# Reshaping an antibody Fv against Mycoredoxin, one change at a time

The target is Mycoredoxin, a small bacterial redox protein. The binder is an antibody Fv, with a heavy chain (HC) and a light chain (LC). Every structure and every outcome here is computed, not measured at the bench, so whether any of these designs really binds is unknown.

Target, Mycoredoxin: MSEEIIMYGTTWCPDCYRAKSFLKSRGISFKWIDIAVDPAATTEVERINKGNRSVPTIVFPDGSILVEPSNSELEKKLQSGT

Starting binder, HC then LC: VH: QVQLVQSGAEVKKPGASVKVSCKASGYPNKDFYITWVRQAPGQGLEWMGWIDSFNGKANYAQRLQGRVTMTTDTSTSTAYMELRSLRSDDTAVYYCARGTGEDDDDDDIFLDPWGQGTLVTVSS VL: DIQMTQSPSSLSASVGDRVTITCRASQSIDEFLNWYQQKPGKAPKLLISAASNLHSGVPSRFSGSGSGTDFTLTISSLQPDDFATYYCQQIYSKEFTFGQGTKLEIK

In silico complex, binder last:
Amino acid sequence: MSEEIIMYGTTWCPDCYRAKSFLKSRGISFKWIDIAVDPAATTEVERINKGNRSVPTIVFPDGSILVEPSNSELEKKLQSGT
Amino acid sequence: QVQLVQSGAEVKKPGASVKVSCKASGYPNKDFYITWVRQAPGQGLEWMGWIDSFNGKANYAQRLQGRVTMTTDTSTSTAYMELRSLRSDDTAVYYCARGTGEDDDDDDIFLDPWGQGTLVTVSS
Amino acid sequence: DIQMTQSPSSLSASVGDRVTITCRASQSIDEFLNWYQQKPGKAPKLLISAASNLHSGVPSRFSGSGSGTDFTLTISSLQPDDFATYYCQQIYSKEFTFGQGTKLEIK
């Protein structure tokens, strides 16, 4: 099992930029995967999202997943796991 | 150098629809992100939404929800914005702008370049 | 939704003046703030991204600062080309709202 947060996204995605910057500003480390250049990762995102390329898709160490979250939704998730 | 060229000015009656196009030129790029912004005469900039061609995802301003549709045609590098049920207060210049970000340690996103604007006039 | 309030709404200044324009967010937006310049009849032009990053080709007399809720655009020595309307934009939330604009006029 992964001990780190995994974020799937693309480099031009505004929601990915926002989520990435939010985690960085709180000192939270994560693994970034650019699915636009990784066909296997694109397939995994589509599997998680029932065929959709929904980004960001964020996988947490407890196995829970947030898809296209707001910063408020991210904050709530991080607070519940603190 | 990427340029965004928009379709020409439109005159519409209340209740009609308008569809504005935004064609990227310079480099063929299958995947792009386009933001739409409008500006009523003498007013400020109003963000309308964006469309990501990679996944077909669009995100719209809440007060336009239900009246706006943004689409792309990656084969022609063209984005479209359709606004339905037009009202006189929809009279504005409509801009498209390409979202971009730096690839290095600065993960900032901004709008550059912008299209030339498309005037849509809604009059009864 | 995050409201962006610019101050002042307009100001008059002379060539050579130092000009300061502020932008206030209704909640913290970290550094997710861009500044644009718009001249009449033209599309906006990016000046500053991420609150303080000067965009390529923008004169060094422009600078940005701030984080959280309070942001400042500064022109250190006003030039004739700088008379325009200036907008801030937040990209923190899902709706990338603009400030109402600040019109900078020649005195």

Residues are numbered sequentially along each chain.

## The site

The binder sits over a surface built around the target's Trp12, Pro14 and Tyr17. Nearby are a flatter patch (Thr10, Ile35, Ala36, Arg53) and scattered charges: Asp15, Asp34 and Glu68 are acidic, while Arg18, Lys20 and Lys24 are basic.

In the starting model, HC Phe54 covers the flatter patch and HC Tyr33 lies against Trp12 and Pro14. HC Lys57 pairs with Asp15 and Glu68, and HC Asp107 with Lys24. From the light chain, Phe32 and Ile91 meet Tyr17, and Phe96 meets Pro14.

Each candidate is compared with the parent, the best design so far. A candidate predicted to bind better becomes the new parent; otherwise the parent stays.

## LC: isoleucine in place of Phe32

LC Phe32, in CDR-L1, rests against the target's Tyr17 and Ser21. The change swaps a flat aromatic ring for a smaller, branched hydrophobic side chain.

This candidate is predicted to bind better, and it becomes the parent. Ile32 keeps the contact with Tyr17 and gives up Ser21. Elsewhere, HC Asp103 now meets Thr11 and HC Ile109 reaches Trp12. A plausible reading is that a greasy contact with Tyr17 matters here and a full ring does not.

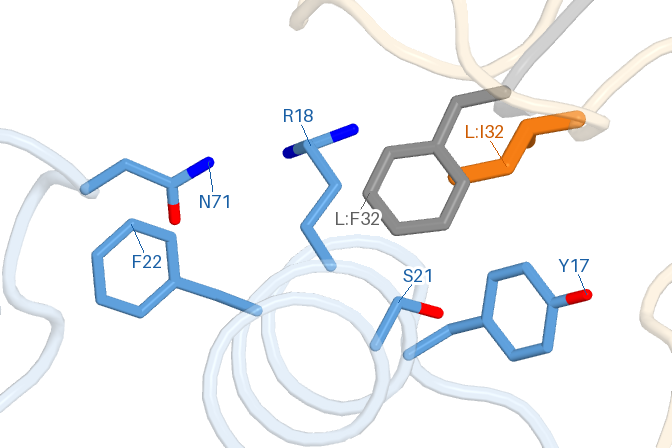
Isoleucine in place of LC Phe32, with the old side chain in gray, the new one in orange and target residues including Tyr17, Arg18 and Ser21 in blue. Throughout, dashed lines are the polar contacts of just the one model drawn; the text follows the consensus of the predictions, so the two can differ.

## LC: tyrosine in place of Phe96

LC Phe96, in CDR-L3, lies against Trp12 and Pro14 of the target. Tyrosine keeps the ring but adds a polar hydroxyl.

The candidate is predicted to bind worse, so the parent keeps Phe96. Tyr96 still touches Pro14 but loses Trp12, and HC Asp103 lets go of Thr11. The added polar group probably suits this hydrophobic spot less well.

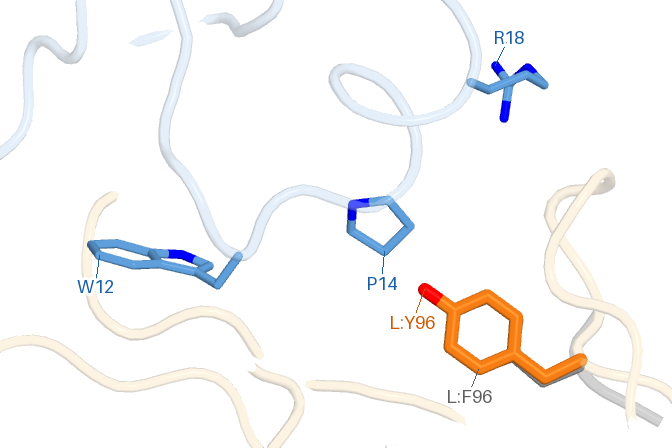
Tyrosine in place of LC Phe96, near the target's Trp12, Pro14 and Arg18.

## LC: tryptophan in place of Ile91

LC Ile91, also in CDR-L3, has no steady contact with the target in the parent, though Tyr17 is its neighbor in the starting model. Tryptophan is much larger and aromatic.

It is predicted to bind worse, and the parent stands. Trp91 does settle against Tyr17, and HC Asp31 and HC Lys57 pick up contacts with Trp12 and Glu68. HC Ile109, however, loses Trp12. The extra bulk may cost more than its new contact returns.

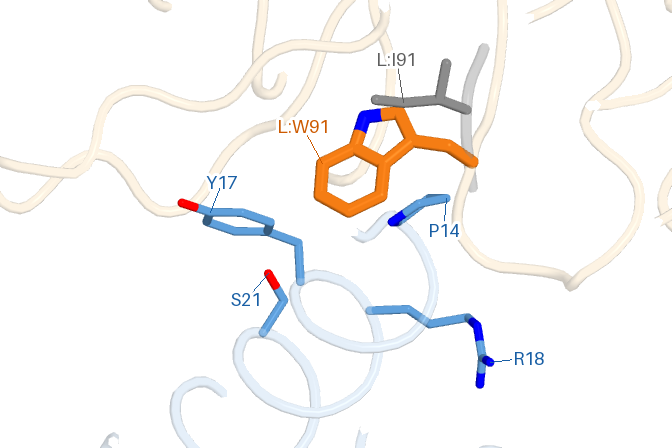
Tryptophan in place of LC Ile91, near the target's Pro14, Tyr17, Arg18 and Ser21.

## HC: asparagine in place of Phe54

HC Phe54, in CDR-H2, covers Thr10, Ile35, Ala36 and Arg53 of the target, and its backbone hydrogen-bonds to Arg53. Asparagine is smaller and polar.

The prediction is far worse binding, and Phe54 stays. Asn54 only grazes Arg53, and the rest of the patch is left uncovered. A short polar side chain likely cannot replace the broad hydrophobic cover of the ring.

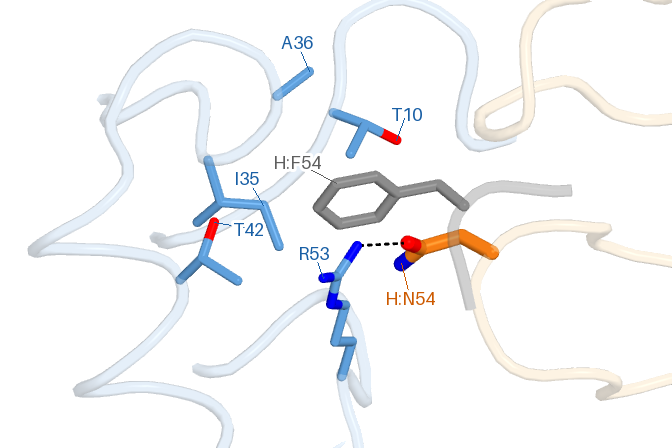
Asparagine in place of HC Phe54, near the target's Thr10, Ile35, Ala36 and Arg53.

## HC: phenylalanine in place of Gly101, with LC: threonine in place of Ile32

HC Gly101, in CDR-H3, sits at the edge of Thr11 and Trp12. LC Ile32 leans on Tyr17. One change adds a large ring; the other makes a hydrophobic side chain polar.

Together they are predicted to bind worse, and neither is carried forward. Phe101 gains Thr11, Trp12 and Tyr17, while Thr32 loses Tyr17 and comes only loosely near Ser21. The binder also moves on the target, and HC Ile109 leaves Trp12. Losing the greasy contact at LC 32 may contribute, but the two changes cannot be separated.

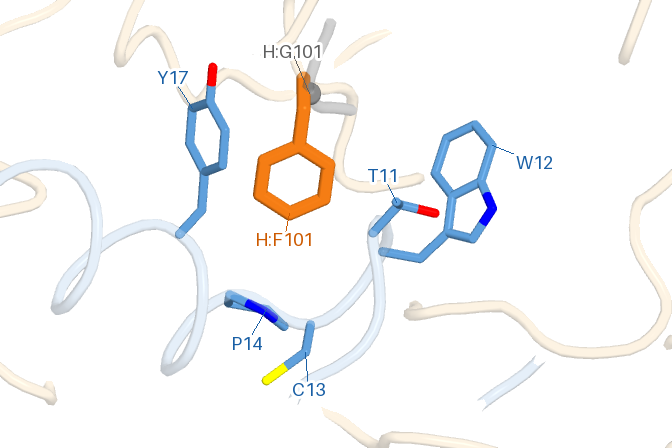
Phenylalanine in place of HC Gly101, with the old binder laid onto the new pose, near the target's Thr11, Trp12, Pro14 and Tyr17.

## HC: glutamate in place of Asp105

HC Asp105, in CDR-H3, hydrogen-bonds to the target's Lys24 through its backbone. Glutamate keeps the negative charge on a longer side chain.

Predicted binding is about the same, so the parent is unchanged. Glu105 is left with only a passing contact with Lys24. That hydrogen bond seems to count for little in the prediction.

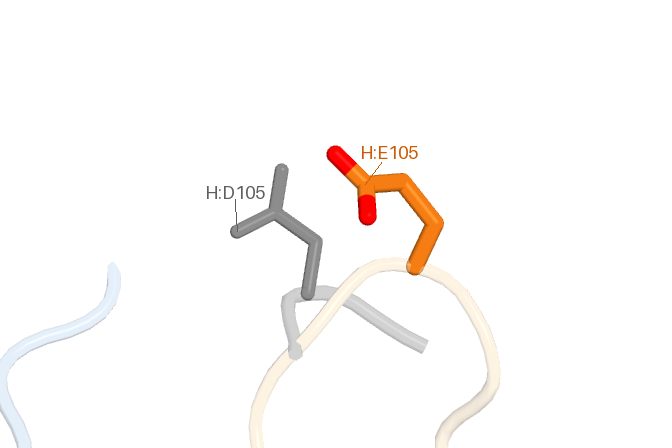
Glutamate in place of HC Asp105, with no target residue close enough to be drawn.

## HC: valine in place of Phe54, with LC: histidine in place of Tyr92

HC Phe54 again covers Thr10, Ile35, Ala36 and Arg53. LC Tyr92, in CDR-L3, hydrogen-bonds to Arg18 through its backbone. Valine is hydrophobic but much smaller than phenylalanine; histidine is a smaller, more polar ring than tyrosine.

The pair is predicted to bind far worse, and the parent stands. Val54 keeps Thr10, Ala36 and the backbone hydrogen bond to Arg53, but no longer covers Ile35. His92 merely brushes Arg18 and Asn71. Valine may be too small to fill the patch, though the histidine could share the blame.

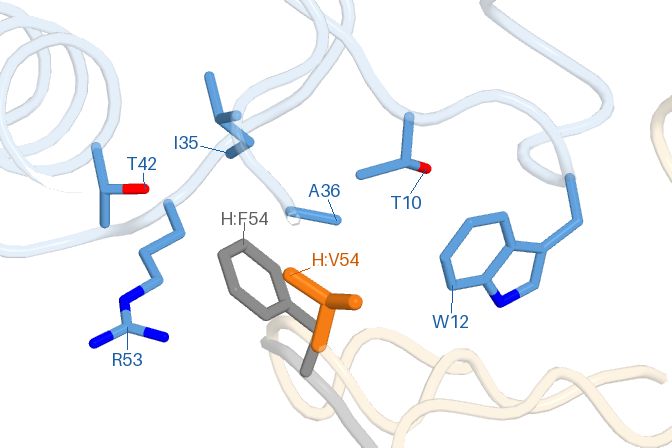
Valine in place of HC Phe54, near the target's Thr10, Ile35, Ala36 and Arg53.

## HC: tryptophan in place of Tyr33

HC Tyr33, in CDR-H1, lies against Trp12 in the parent. Tryptophan offers a larger aromatic surface.

There is no real difference in predicted binding, and Tyr33 stays for now. Trp33 holds Trp12 and adds Pro14, while HC Asp103 loses Thr11. The larger ring finds more to touch, apparently without a net gain.

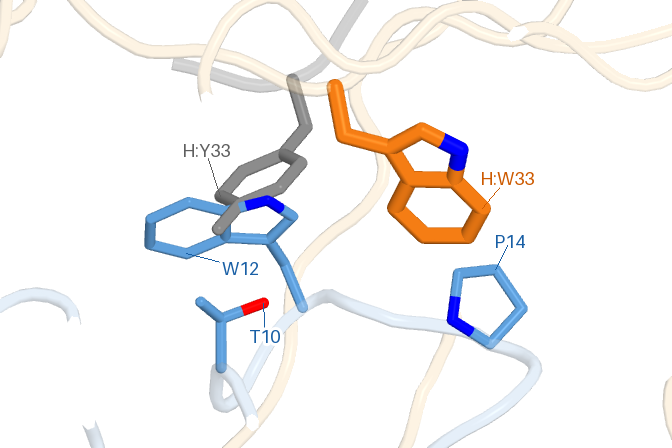
Tryptophan in place of HC Tyr33, near the target's Thr10, Trp12 and Pro14.

## HC: tyrosine in place of Gly99 and serine in place of Ile109

Both positions are in CDR-H3. Gly99 makes slight contact with Trp12, and Ile109 lies against Trp12 and Tyr17. The changes add a bulky ring at one and remove a hydrophobic side chain at the other.

This candidate is predicted to bind far worse, and the parent keeps both residues. The model no longer places the binder reliably, so there are no new contacts to interpret. Crowding at 99 and lost hydrophobic cover at 109 are both possible causes, and nothing here separates them.

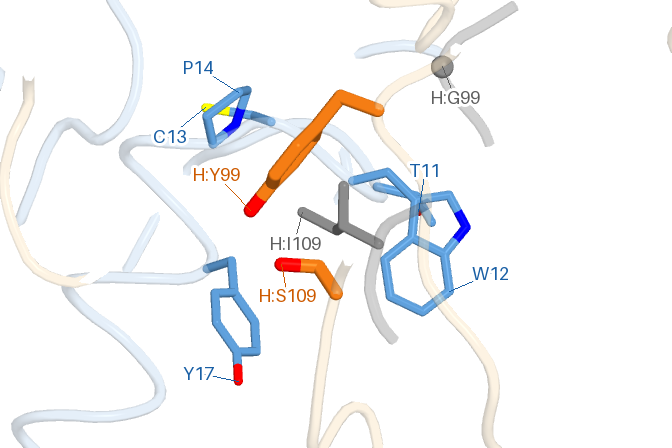
Tyrosine in place of HC Gly99 and serine in place of HC Ile109, near the target's Trp12, Pro14 and Tyr17.

## HC: threonine in place of Pro28 and serine in place of Glu102

Pro28 is in CDR-H1 and Glu102 in CDR-H3. Neither has a steady contact with the target. The first change removes a rigid proline, the second a negative charge.

The pair is predicted to bind better, and both changes enter the parent. Neither new residue makes a steady contact either. Elsewhere, LC Ile32 adds Arg18 and HC Asp103 loses its packing against Thr11. These contacts do not explain the gain, nor show which change earned it.

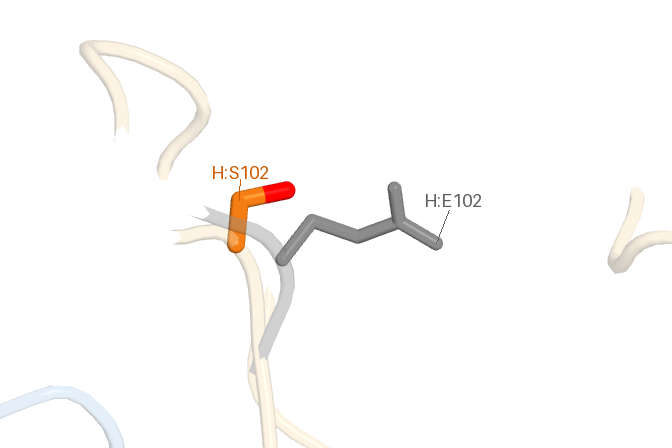
Serine in place of HC Glu102, with no target residue close enough to be drawn.

## HC: alanine in place of Tyr33

HC Tyr33 still rests on Trp12. Alanine cuts the side chain back to a single methyl group.

It is predicted to bind better, and the candidate becomes the parent. Ala33 still touches Trp12, even at this size. The likely lesson is that a large side chain is not needed here, which fits the lack of gain from tryptophan.

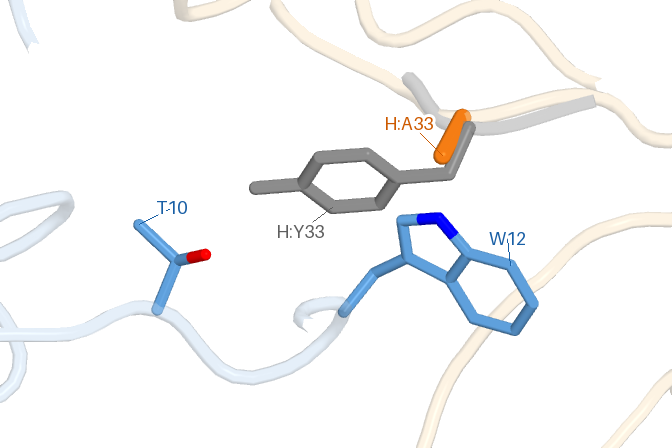
Alanine in place of HC Tyr33, near the target's Thr10 and Trp12.

## HC: glycine in place of Ser102 and serine in place of Asp105

In CDR-H3, Ser102 skims Thr11 and Asp105 skims Lys24. Both changes shrink the side chain, and the second also removes a negative charge.

Predicted binding hardly changes, and the parent stands. Both faint contacts disappear. HC Asp103 loses a hydrogen bond to Thr11 but also moves away from the like charge of Asp34, while HC Asp108 gains Tyr17. Such gains and losses may roughly cancel.

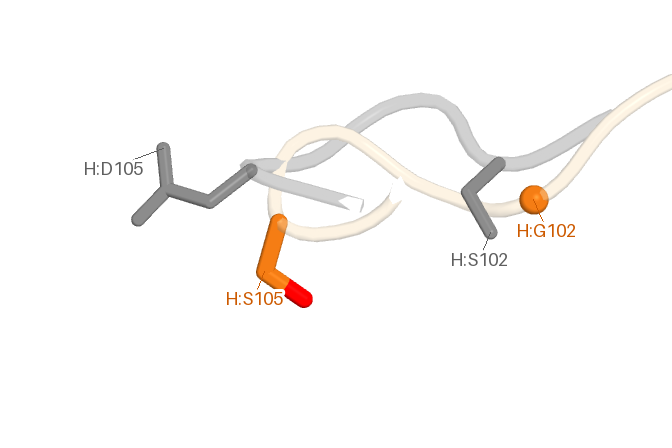
Glycine in place of HC Ser102 and serine in place of HC Asp105, with no target residue close enough to be drawn.

## LC: leucine in place of Ile32

LC Ile32 now touches both Tyr17 and Arg18. Leucine has the same size and greasiness, but branches at a different point.

This candidate is predicted to bind far worse, and Ile32 stays. Leu32 keeps Tyr17 and loses Arg18. Since size and polarity match, the shape of the side chain probably matters, but this one lost contact hardly accounts for so large a drop.

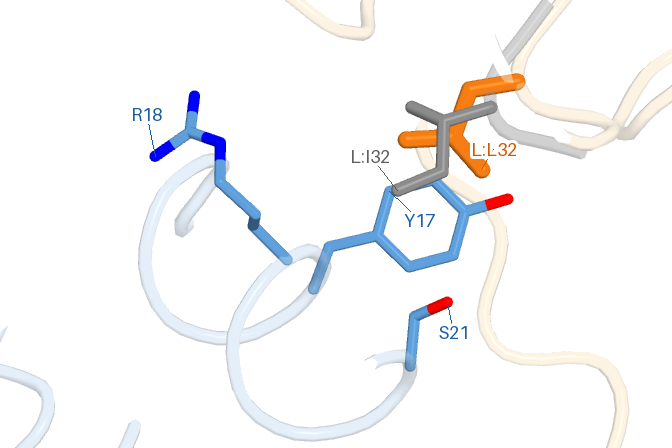
Leucine in place of LC Ile32, near the target's Tyr17, Arg18 and Ser21.

## HC: methionine in place of Ala33

HC Ala33 touches Trp12. Methionine is longer, flexible and hydrophobic.

Binding is predicted to be worse, so alanine stays. Met33 holds Trp12 and adds Pro14, and HC Asp31, Asp52 and Phe54 all gain contacts with Trp12. In exchange, HC Trp50 loses Trp12, HC Ile109 loses Pro14, and HC Asp103 loses its hydrogen bond to Thr11. The longer side chain probably crowds its neighbors.

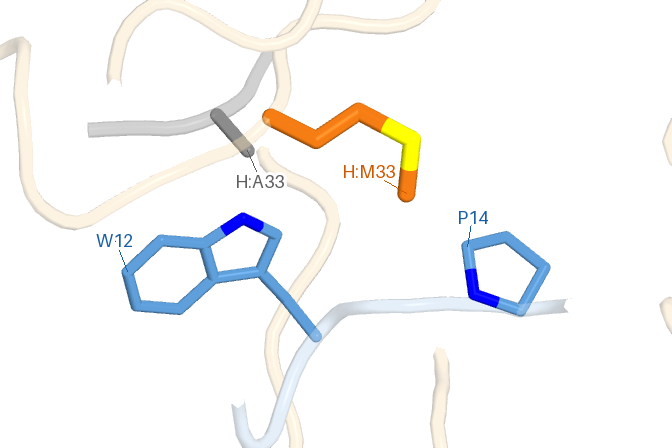
Methionine in place of HC Ala33, near the target's Trp12 and Pro14.

## HC: glutamate in place of Ile109, with LC: asparagine in place of Ala50

HC Ile109 lies against Trp12, Pro14 and Tyr17. LC Ala50, in CDR-L2, is at the margin of Tyr17. One change puts a charge where a hydrophobic side chain was; the other adds a small polar group.

The pair is predicted to bind about as well as the parent, which is kept. Glu109 has no steady contact, and Asn50 stays marginal, near Tyr17 and Ser21. The binder settles differently: HC Lys57 loses Asp15, while HC Asp31 gains Trp12 and HC Ala33 gains Pro14. The new placement may make up for what Ile109 gave.

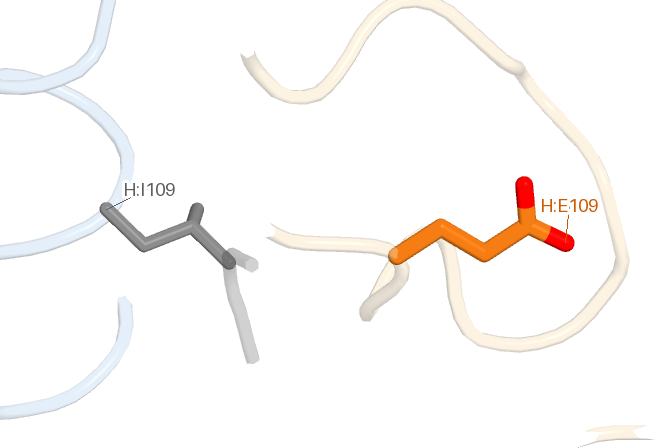
Glutamate in place of HC Ile109, with the old binder laid onto the new pose and no target residue close enough to be drawn.

## HC: arginine in place of Asn55 and aspartate in place of Gly99

HC Asn55, in CDR-H2, lies against Arg53 of the target, and HC Gly99 is just within reach of Trp12. The changes bring in a long positive side chain and a negative one.

Together they are predicted to bind far worse, and neither is kept. Arg55 turns to Val55, and Asp99 remains peripheral. HC Trp50 loses Trp12 and Pro14, and HC Lys57 loses its salt bridge with Asp15. A positive charge beside Arg53 is a likely problem, but the aspartate may contribute too.

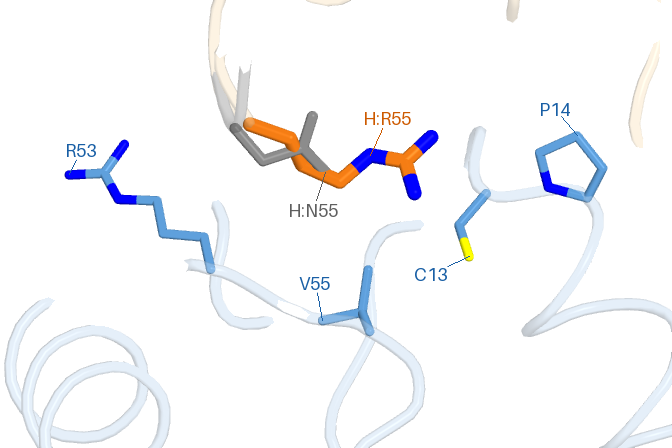
Arginine in place of HC Asn55, near the target's Pro14, Arg53 and Val55.

## LC: serine in place of Glu31

LC Glu31, in CDR-L1, makes only light contact with Tyr17 and Ser21. Serine is smaller and uncharged.

Predicted binding stays level, and the parent keeps Glu31. Ser31 retains a light touch on Tyr17 alone. With so little contact before or after, this position appears to matter little.

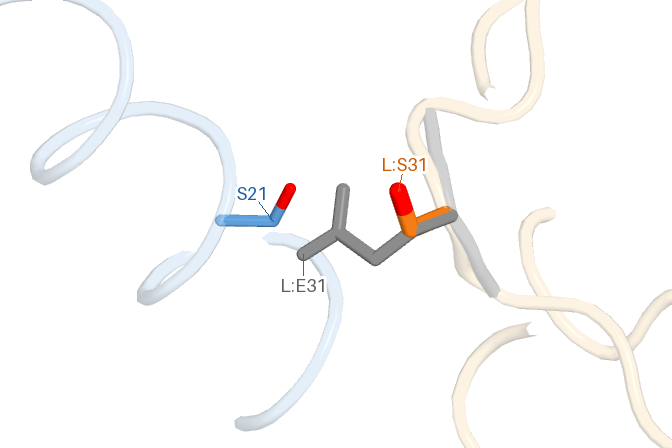
Serine in place of LC Glu31, near the target's Ser21.

## The best design

The best design is the parent that emerged with alanine at HC 33. It carries four changes from the start: LC Phe32 to isoleucine, and HC Pro28 to threonine, Glu102 to serine and Tyr33 to alanine. It is predicted to bind far better than the starting design.

Final binder, HC then LC: VH: QVQLVQSGAEVKKPGASVKVSCKASGYTNKDFAITWVRQAPGQGLEWMGWIDSFNGKANYAQRLQGRVTMTTDTSTSTAYMELRSLRSDDTAVYYCARGTGSDDDDDDIFLDPWGQGTLVTVSS VL: DIQMTQSPSSLSASVGDRVTITCRASQSIDEILNWYQQKPGKAPKLLISAASNLHSGVPSRFSGSGSGTDFTLTISSLQPDDFATYYCQQIYSKEFTFGQGTKLEIK

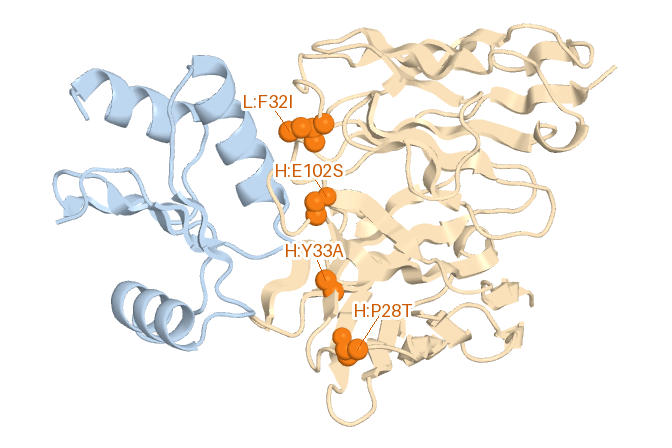
The whole final complex, with the target in pale blue, the binder in pale orange and the side chains that differ from the start as orange spheres.

## What this target wants from a binder

The predictions favor a hydrophobic core with well-judged sizes. HC 54 wants phenylalanine over Thr10, Ile35, Ala36 and Arg53: asparagine alone is far worse, and valine fails too, though alongside another change. LC 96 also favors phenylalanine, against Trp12 and Pro14, without tyrosine's hydroxyl.

Bigger is not better everywhere. HC 33 favors alanine beside Trp12, over both tyrosine and methionine. LC 32 favors isoleucine against Tyr17; phenylalanine and leucine do worse, and threonine did no better in a pair. LC 91 prefers isoleucine to tryptophan.

Charges should face their opposites. In the final model, HC Lys57 pairs with Asp15 and Glu68, LC Lys94 with Asp15, and HC Asp107 with Lys20 and Lys24. None of these three was varied, so their worth is inferred from contacts alone. Arginine at HC 55, next to Arg53, is best avoided, with the caveat that it was tried only with a second change.

Some positions look forgiving: LC 31, HC 105 and, once it is serine, HC 102. HC 109 remains open, since glutamate held level in a shifted pose while serine failed beside a bulky partner. The joint gain from HC 28 and 102 is a reminder that predicted improvements can come from residues that hardly meet the target.